# Mutational analysis of a nanobody against a Leviviricetes coat protein

The target is a Leviviricetes coat protein: MALGNTLTITLDGSGGTAKVLNLIDDGNYSSEYFLPGTTSNFRAKVRHSKESAKAGAIQYIRHNVEFTEEVFADGATPAFIRQAYFVIRHKEGDVEASVTDLGEALSFFMTDTTLTKLFGWES

The starting binder is a nanobody, numbered sequentially along its chain: QVQLQESGGGLVQPGGSLRLSCAASGSISSINVMGWYRQVPGKERELVATILRSGTLVFADSARGRFTISRGNAKNTVYLQMNNLKPEDTAVYYCWSLTYGGTYTATWGQGTQVTVSS

The two are predicted to dock like this:
Amino acid sequence: MALGNTLTITLDGSGGTAKVLNLIDDGNYSSEYFLPGTTSNFRAKVRHSKESAKAGAIQYIRHNVEFTEEVFADGATPAFIRQAYFVIRHKEGDVEASVTDLGEALSFFMTDTTLTKLFGWES
Amino acid sequence: QVQLQESGGGLVQPGGSLRLSCAASGSISSINVMGWYRQVPGKERELVATILRSGTLVFADSARGRFTISRGNAKNTVYLQMNNLKPEDTAVYYCWSLTYGGTYTATWGQGTQVTVSS
Repeated sequence: MALGNTLTITLDGSGGTAKVLNLIDDGNYSSEYFLPGTTSNFRAKVRHSKESAKAGAIQYIRHNVEFTEEVFADGATPAFIRQAYFVIRHKEGDVEASVTDLGEALSFFMTDTTLTKLFGWES
Repeated sequence: QVQLQESGGGLVQPGGSLRLSCAASGSISSINVMGWYRQVPGKERELVATILRSGTLVFADSARGRFTISRGNAKNTVYLQMNNLKPEDTAVYYCWSLTYGGTYTATWGQGTQVTVSS
């Protein structure tokens, strides 16, 4: 079931540019959103899946949110993409609060400062 | 490659109805979404309604409850039924399709004028 008929991506976070993506594909456990533009397209994909598990092993669940910008070719510059995605992985039947707290922690960690350091190859 | 042909625009009084149609030709088997955007002069194009391959319908808030979208028997035609039209619905209405062949490609029709005026 989709998160809704639209999904908003706000570039540059606080005070940034909002992009409202519209639902283009829906499934029981996946959805895709799209916004056409003049210089680029924006896509968002949401997926849920169960991982393969051997007999006796813990069954893990994945929730994946992926943002993609598809930048069109411009003169001598070929088309290219930018992607960012987030995955939460937890055992089947896990405690919701513990899982969402971990996801939130990662979200808070990804500040402008952190992302700038990552772009500069800091680890 | 997909080509889109709109028809059905015109002048209508407030409270009236219009039915727009859009016929797709070319590589229609790759169409993932078909529907309608509209544009008021000086503003960007905005979503009105689309129908997904799955049959799911997506409406802008301004269209919800007044407009319906459907697919024709041949599956290459999409209709927008607009009821209870208001002056603010005056715009150029563009048929729009989204096809997938490794990447998404948007295709636009030429547009049809809808004018709601007494």

All structures and outcomes described here come from computational prediction rather than measurement.

## 1. Candidate p.Tyr104Trp

The binder's Tyr104, in CDR3, rests against target Ile24, Glu32 and Arg43. The p.Tyr104Trp variant is predicted to bind better than the starting design and is carried forward. Tryptophan keeps these contacts, reaches Asp25 and hydrogen-bonds to Glu32. Its larger ring and indole NH probably suit this partly greasy, partly charged patch.

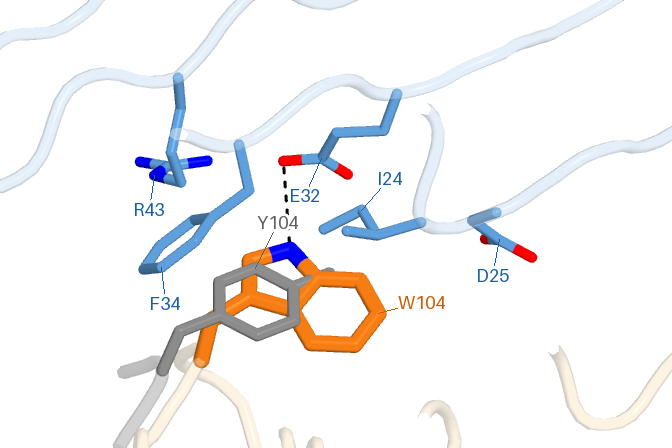
p.Tyr104Trp beside target Ile24, Asp25, Glu32, Phe34 and Arg43, with the old side chain gray, the new one orange and target residues blue. Each close-up shows one of several predicted models, with close polar atoms joined by dashes; the discussion ignores those that don't recur across predictions.

## 2. Candidate p.Leu52Phe/p.Trp96Phe

Leu52 in CDR2 lies along target Leu23, Ile24 and Asp25, while Trp96 in CDR3 meets Phe34 and Pro36. Judged against the best design so far, the two phenylalanines greatly diminish predicted binding. No reliable complex emerges. One ring may crowd the target strand, or the other may cover less surface than tryptophan.

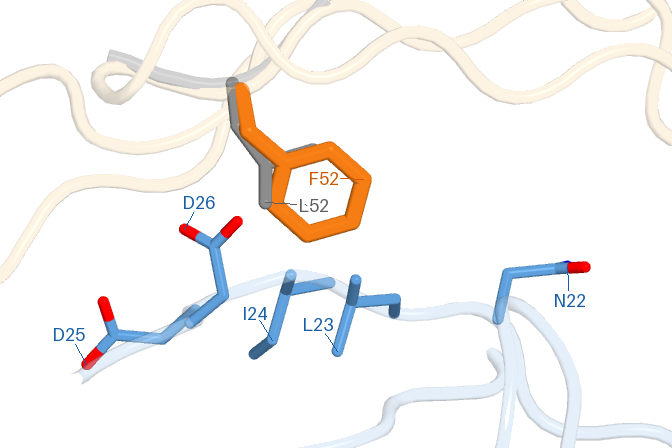
p.Leu52Phe, superimposed on the earlier design's pose, with target residues Asn22 to Asp26.

## 3. Candidate p.Asn32Asp/p.Leu52Pro

Asn32 in CDR1 hydrogen-bonds to the backbone of target Ile24, and Leu52 covers the same strand. After these mutations, the binder shows a large loss in predicted affinity. Its placement becomes uncertain. Aspartate may be repelled by target Asp25, and proline could distort CDR2.

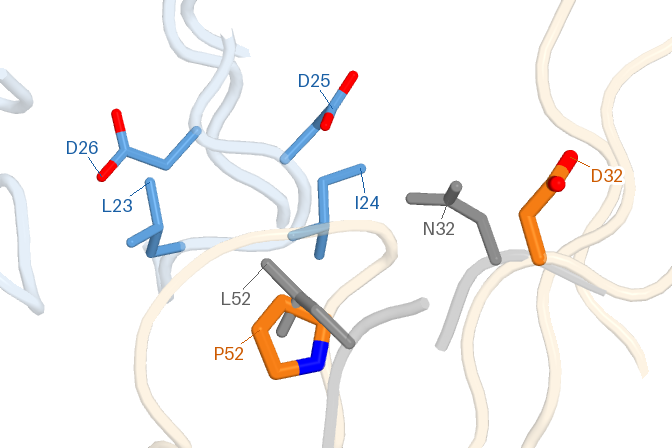
p.Leu52Pro and p.Asn32Asp with target Leu23, Ile24, Asp25 and Asp26.

## 4. Candidate p.Thr56Val/p.Leu98Phe

Thr56 in CDR2 hydrogen-bonds to target Asp26, and Leu98 in CDR3 touches Ile24 and Phe34. Predicted affinity for this candidate is sharply down, with no dependable binding geometry. Valine lacks threonine's hydroxyl, and phenylalanine may be too bulky; either could be responsible.

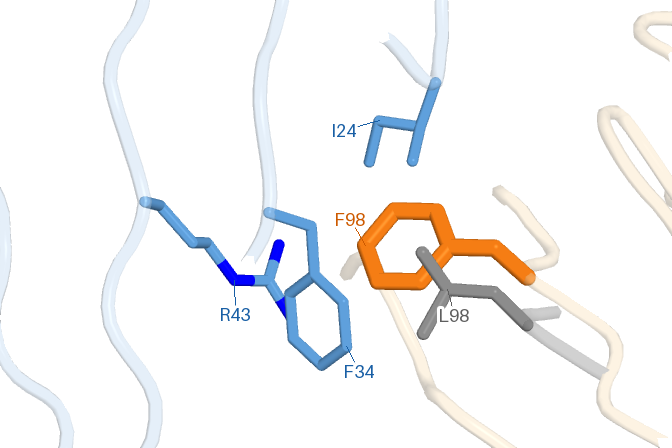
p.Leu98Phe with target Ile24, Phe34 and Arg43.

## 5. Candidate p.Asn32Arg/p.Leu98Met

Asn32 bonds to the backbone of target Ile24, while Leu98 contacts Ile24 and Phe34. It would seem that mutating both leaves predicted affinity higher, and this becomes the best design so far. Arg32 forms a salt bridge with target Asp25, and Met98 retains both of leucine's partners. Binder Leu52 now reaches Asp26, and Trp96 trades Pro36 for Ile24. Charge pairing and more flexible packing may each contribute.

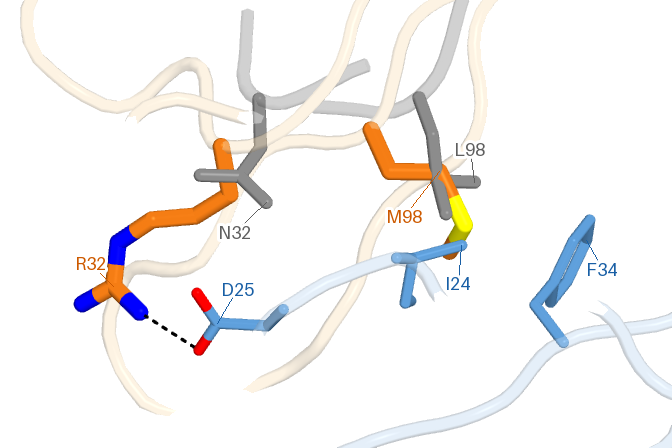
p.Leu98Met and p.Asn32Arg with target Ile24, Asp25 and Phe34.

## 6. Candidate p.Arg32Asn/p.Thr56Pro

Arg32 pairs with target Asp25, and Thr56 with Asp26. The p.Arg32Asn/p.Thr56Pro variant is expected to bind far worse, and it cannot be placed convincingly. Both bonding side chains are gone. Since earlier designs accommodate Asn32, suspicion falls more on proline, which also constrains the loop.

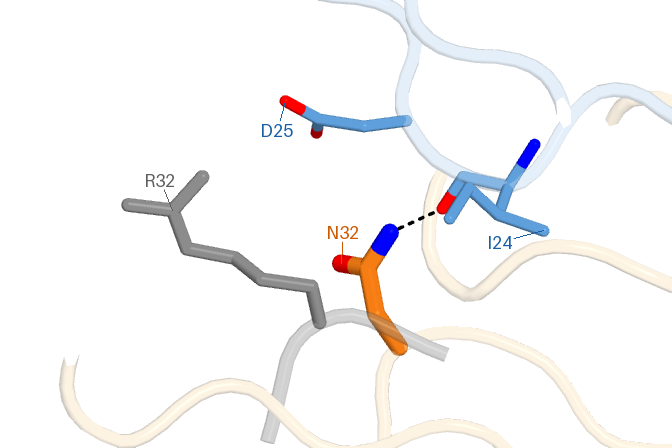
p.Arg32Asn with target Ile24 and Asp25.

## 7. Candidate p.Ser54Asp/p.Met98Leu

Ser54 in CDR2 hydrogen-bonds to target Asp26, and Met98 sits against Ile24 and Phe34. This variant probably binds much worse, according to the prediction, which yields no trustworthy pose. Leu98 is tolerated in earlier designs, so the likelier cause is a new carboxylate facing that of Asp26.

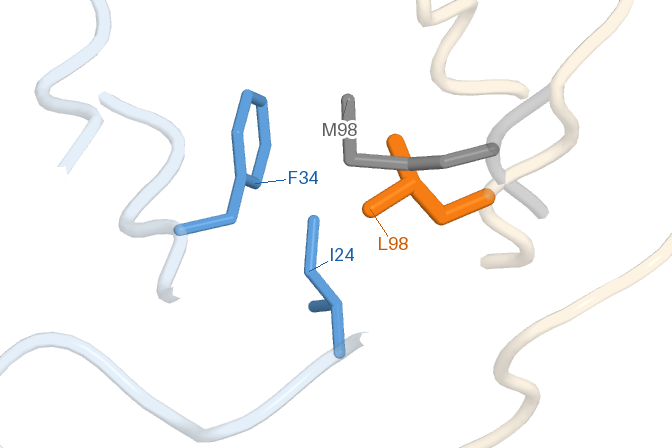
p.Met98Leu with target Ile24 and Phe34.

## 8. Candidate p.Val33Ala/p.Thr50Ser

Val33 in CDR1 touches target Ile24, whereas Thr50 in CDR2 has no consistent partner. Against the best design so far, these mutations confer improved predicted binding, and both are retained. Ala33 still touches Ile24, Ser50 makes no stable contact, and Leu52 loses Asp26. The contacts do not explain the gain, although smaller side chains might let the loops settle more comfortably.

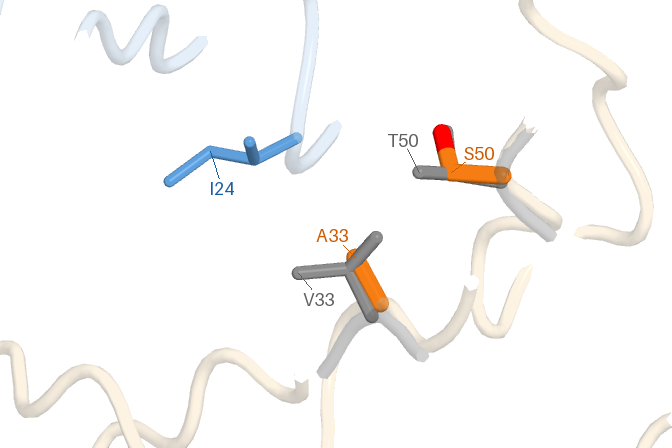
p.Val33Ala and p.Thr50Ser with target Ile24.

## 9. Candidate p.Arg32Lys

Arg32 lies against target Asp25 and forms a salt bridge with it. After p.Arg32Lys, predicted affinity is about level with the best design so far, so arginine stays. Lysine keeps the bridge without the packing, and Leu52 regains Asp26. The positive charge appears to matter more than the group carrying it.

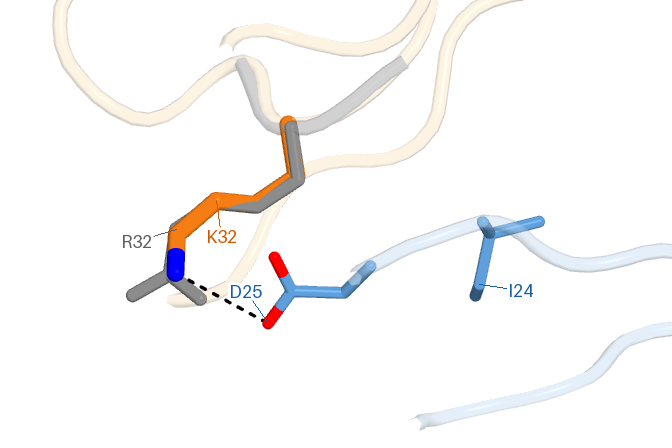
p.Arg32Lys with target Ile24 and Asp25.

## 10. Candidate p.Leu52Pro/p.Leu57Ser

Leu52 spans target Leu23 to Asp25, and Leu57, also in CDR2, makes a backbone hydrogen bond to Asn5. Computed affinity falls steeply, and the pose is unresolved. Serine could in principle keep a backbone bond, so proline, again present in a poorly placed binder, is the stronger suspect.

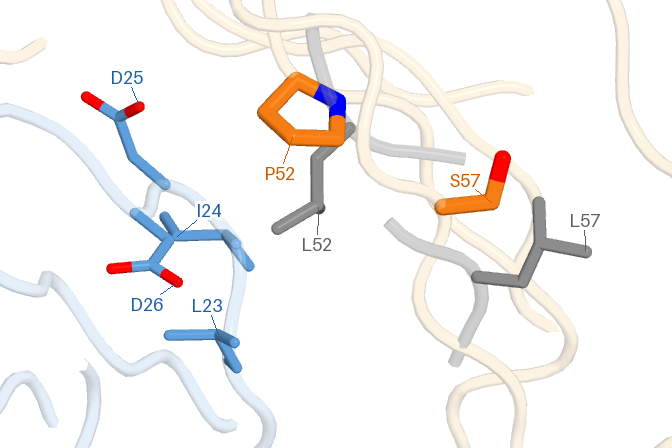
p.Leu52Pro and p.Leu57Ser with target Leu23, Ile24, Asp25 and Asp26.

## 11. Candidate p.Trp104Phe

Trp104 contacts target Ile24, Asp25, Glu32 and Arg43, and hydrogen-bonds to Glu32. It would seem that p.Trp104Phe lowers predicted affinity, so tryptophan is kept. Phenylalanine loses the Glu32 hydrogen bond and exchanges packing on Arg43 for a backbone hydrogen bond, while Leu52 picks up Asp26. As tyrosine also trails tryptophan, the indole's size and donor geometry both plausibly matter.

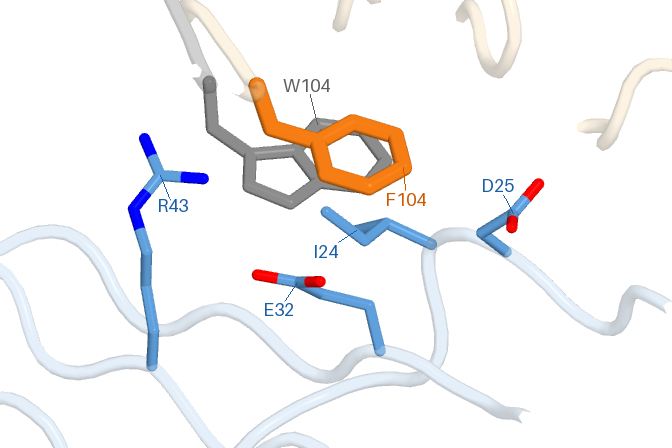
p.Trp104Phe with target Ile24, Asp25, Glu32 and Arg43.

## 12. Candidate p.Leu52Asp/p.Ser54Ala

Leu52 covers target Leu23 to Asp25, and Ser54 bonds to Asp26. The variant is predicted to bind far worse, with no credible docking. Aspartate presumably suits neither the hydrophobic nor the acidic residues of this stretch, and alanine removes a hydrogen-bonding hydroxyl.

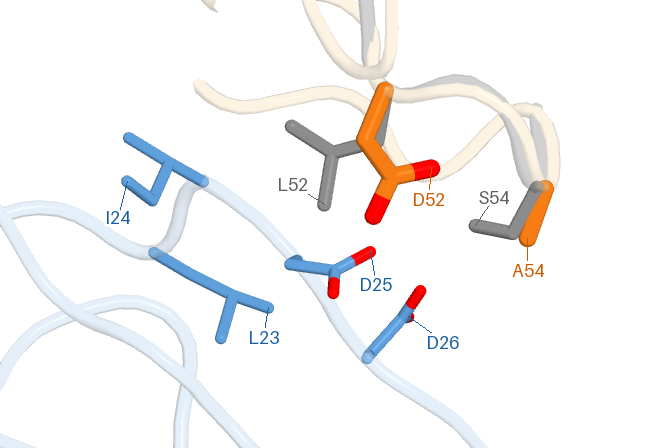
p.Leu52Asp and p.Ser54Ala, superimposed on the earlier design's pose, with target residues Leu23 to Asp26.

## 13. Candidate p.Ala33Leu/p.Leu52Ile

Ala33 and Leu52 both touch target Ile24, with Leu52 also meeting Leu23 and Asp25. In the prediction, this variant binds much worse. Both positions keep their partners and Ile52 adds Asp26, but binder Met98 loses Ile24. The added bulk at position 33 may disturb packing around Ile24, though isoleucine's different branching could also contribute.

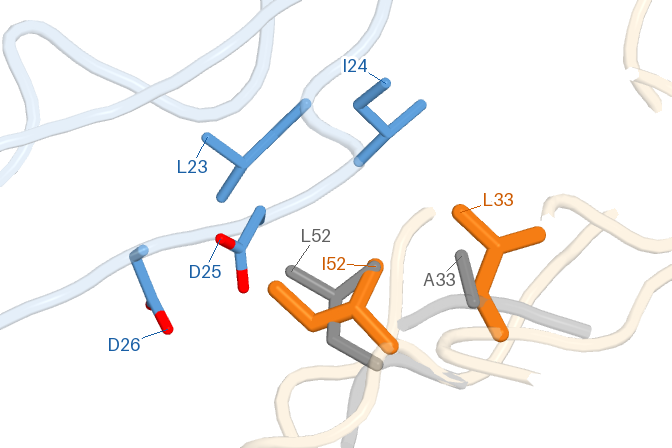
p.Leu52Ile and p.Ala33Leu with target Leu23, Ile24, Asp25 and Asp26.

## 14. Candidate p.Arg32His/p.Ala33Tyr

Arg32 pairs with target Asp25, and Ala33 abuts Ile24. Compared with the best design so far, the mutations confer greatly diminished predicted binding and leave the arrangement undefined. Histidine, mostly neutral, is a poor salt-bridge partner, and tyrosine may overfill the space beside Ile24.

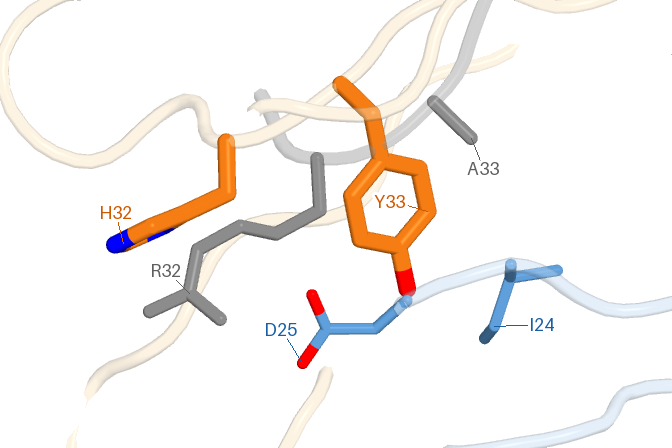
p.Ala33Tyr and p.Arg32His with target Ile24 and Asp25.

## 15. Candidate p.Leu52Arg/p.Thr56Ser

Leu52 rests on target Leu23 to Asp25, and Thr56 bonds to Asp26. After these mutations, the binder shows a large predicted loss in affinity and has no settled pose. Serine preserves a hydroxyl, so arginine seems the likelier cause: despite the nearby acids, it may fit poorly against Leu23 and Ile24.

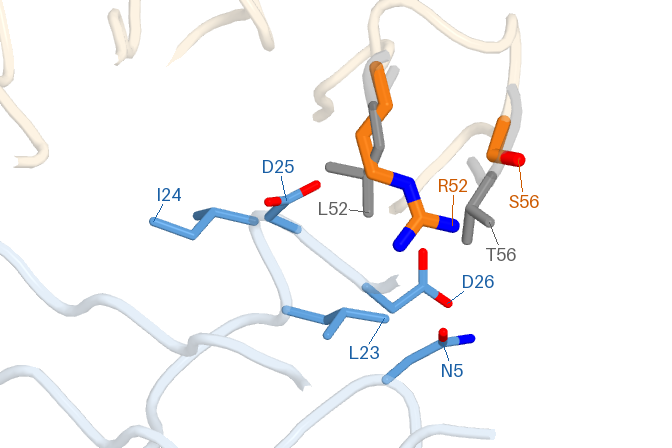
p.Leu52Arg and p.Thr56Ser with target Asn5, Leu23, Ile24, Asp25 and Asp26.

## The resulting design and the target's preferences

The best design overall is candidate 8, carrying p.Asn32Arg/p.Val33Ala/p.Thr50Ser/p.Leu98Met/p.Tyr104Trp: QVQLQESGGGLVQPGGSLRLSCAASGSISSIRAMGWYRQVPGKERELVASILRSGTLVFADSARGRFTISRGNAKNTVYLQMNNLKPEDTAVYYCWSMTYGGTWTATWGQGTQVTVSS

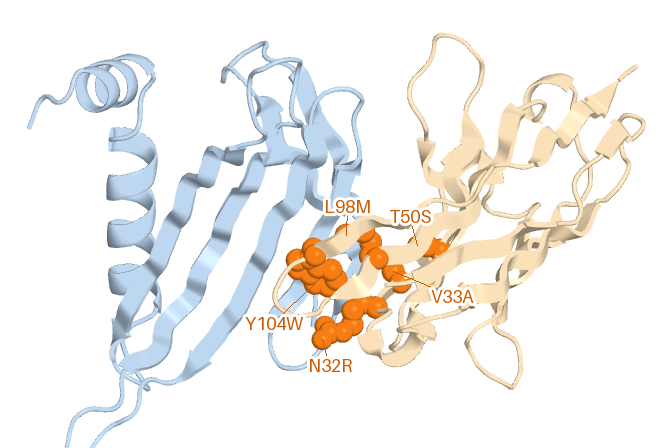
The final complex, with the target pale blue, the binder pale orange and side chains that differ from the start as orange spheres.

This design is predicted to bind far better than the starting one, with moderate confidence in the interface. Target Ile24 is central, touched by binder Ala33, Leu52, Trp96, Met98 and Trp104, while Trp96, Met98 and Ala106 cover Phe34. At the margins, binder Tyr37 and Trp108 meet Pro36, Glu44 bonds to Thr38, Leu47 touches Asn22, and Leu57 and Val58 engage Asn5.

The predictions favor closely fitted hydrophobic side chains around Ile24 and Phe34, with polar partners for the neighboring acids. On the binder, this means tryptophan at 104 for target Glu32, arginine or lysine at 32 for Asp25, and hydroxyls at 54 and 56 for Asp26. They also favor a small residue at 33, leucine at 52, tryptophan at 96 and methionine or leucine at 98. Most of these preferences rest on paired mutations and remain tentative. With that caution, the predictions argue against acidic residues near Asp25 and Asp26, proline in CDR2, and extra bulk at positions 33, 52 and 98.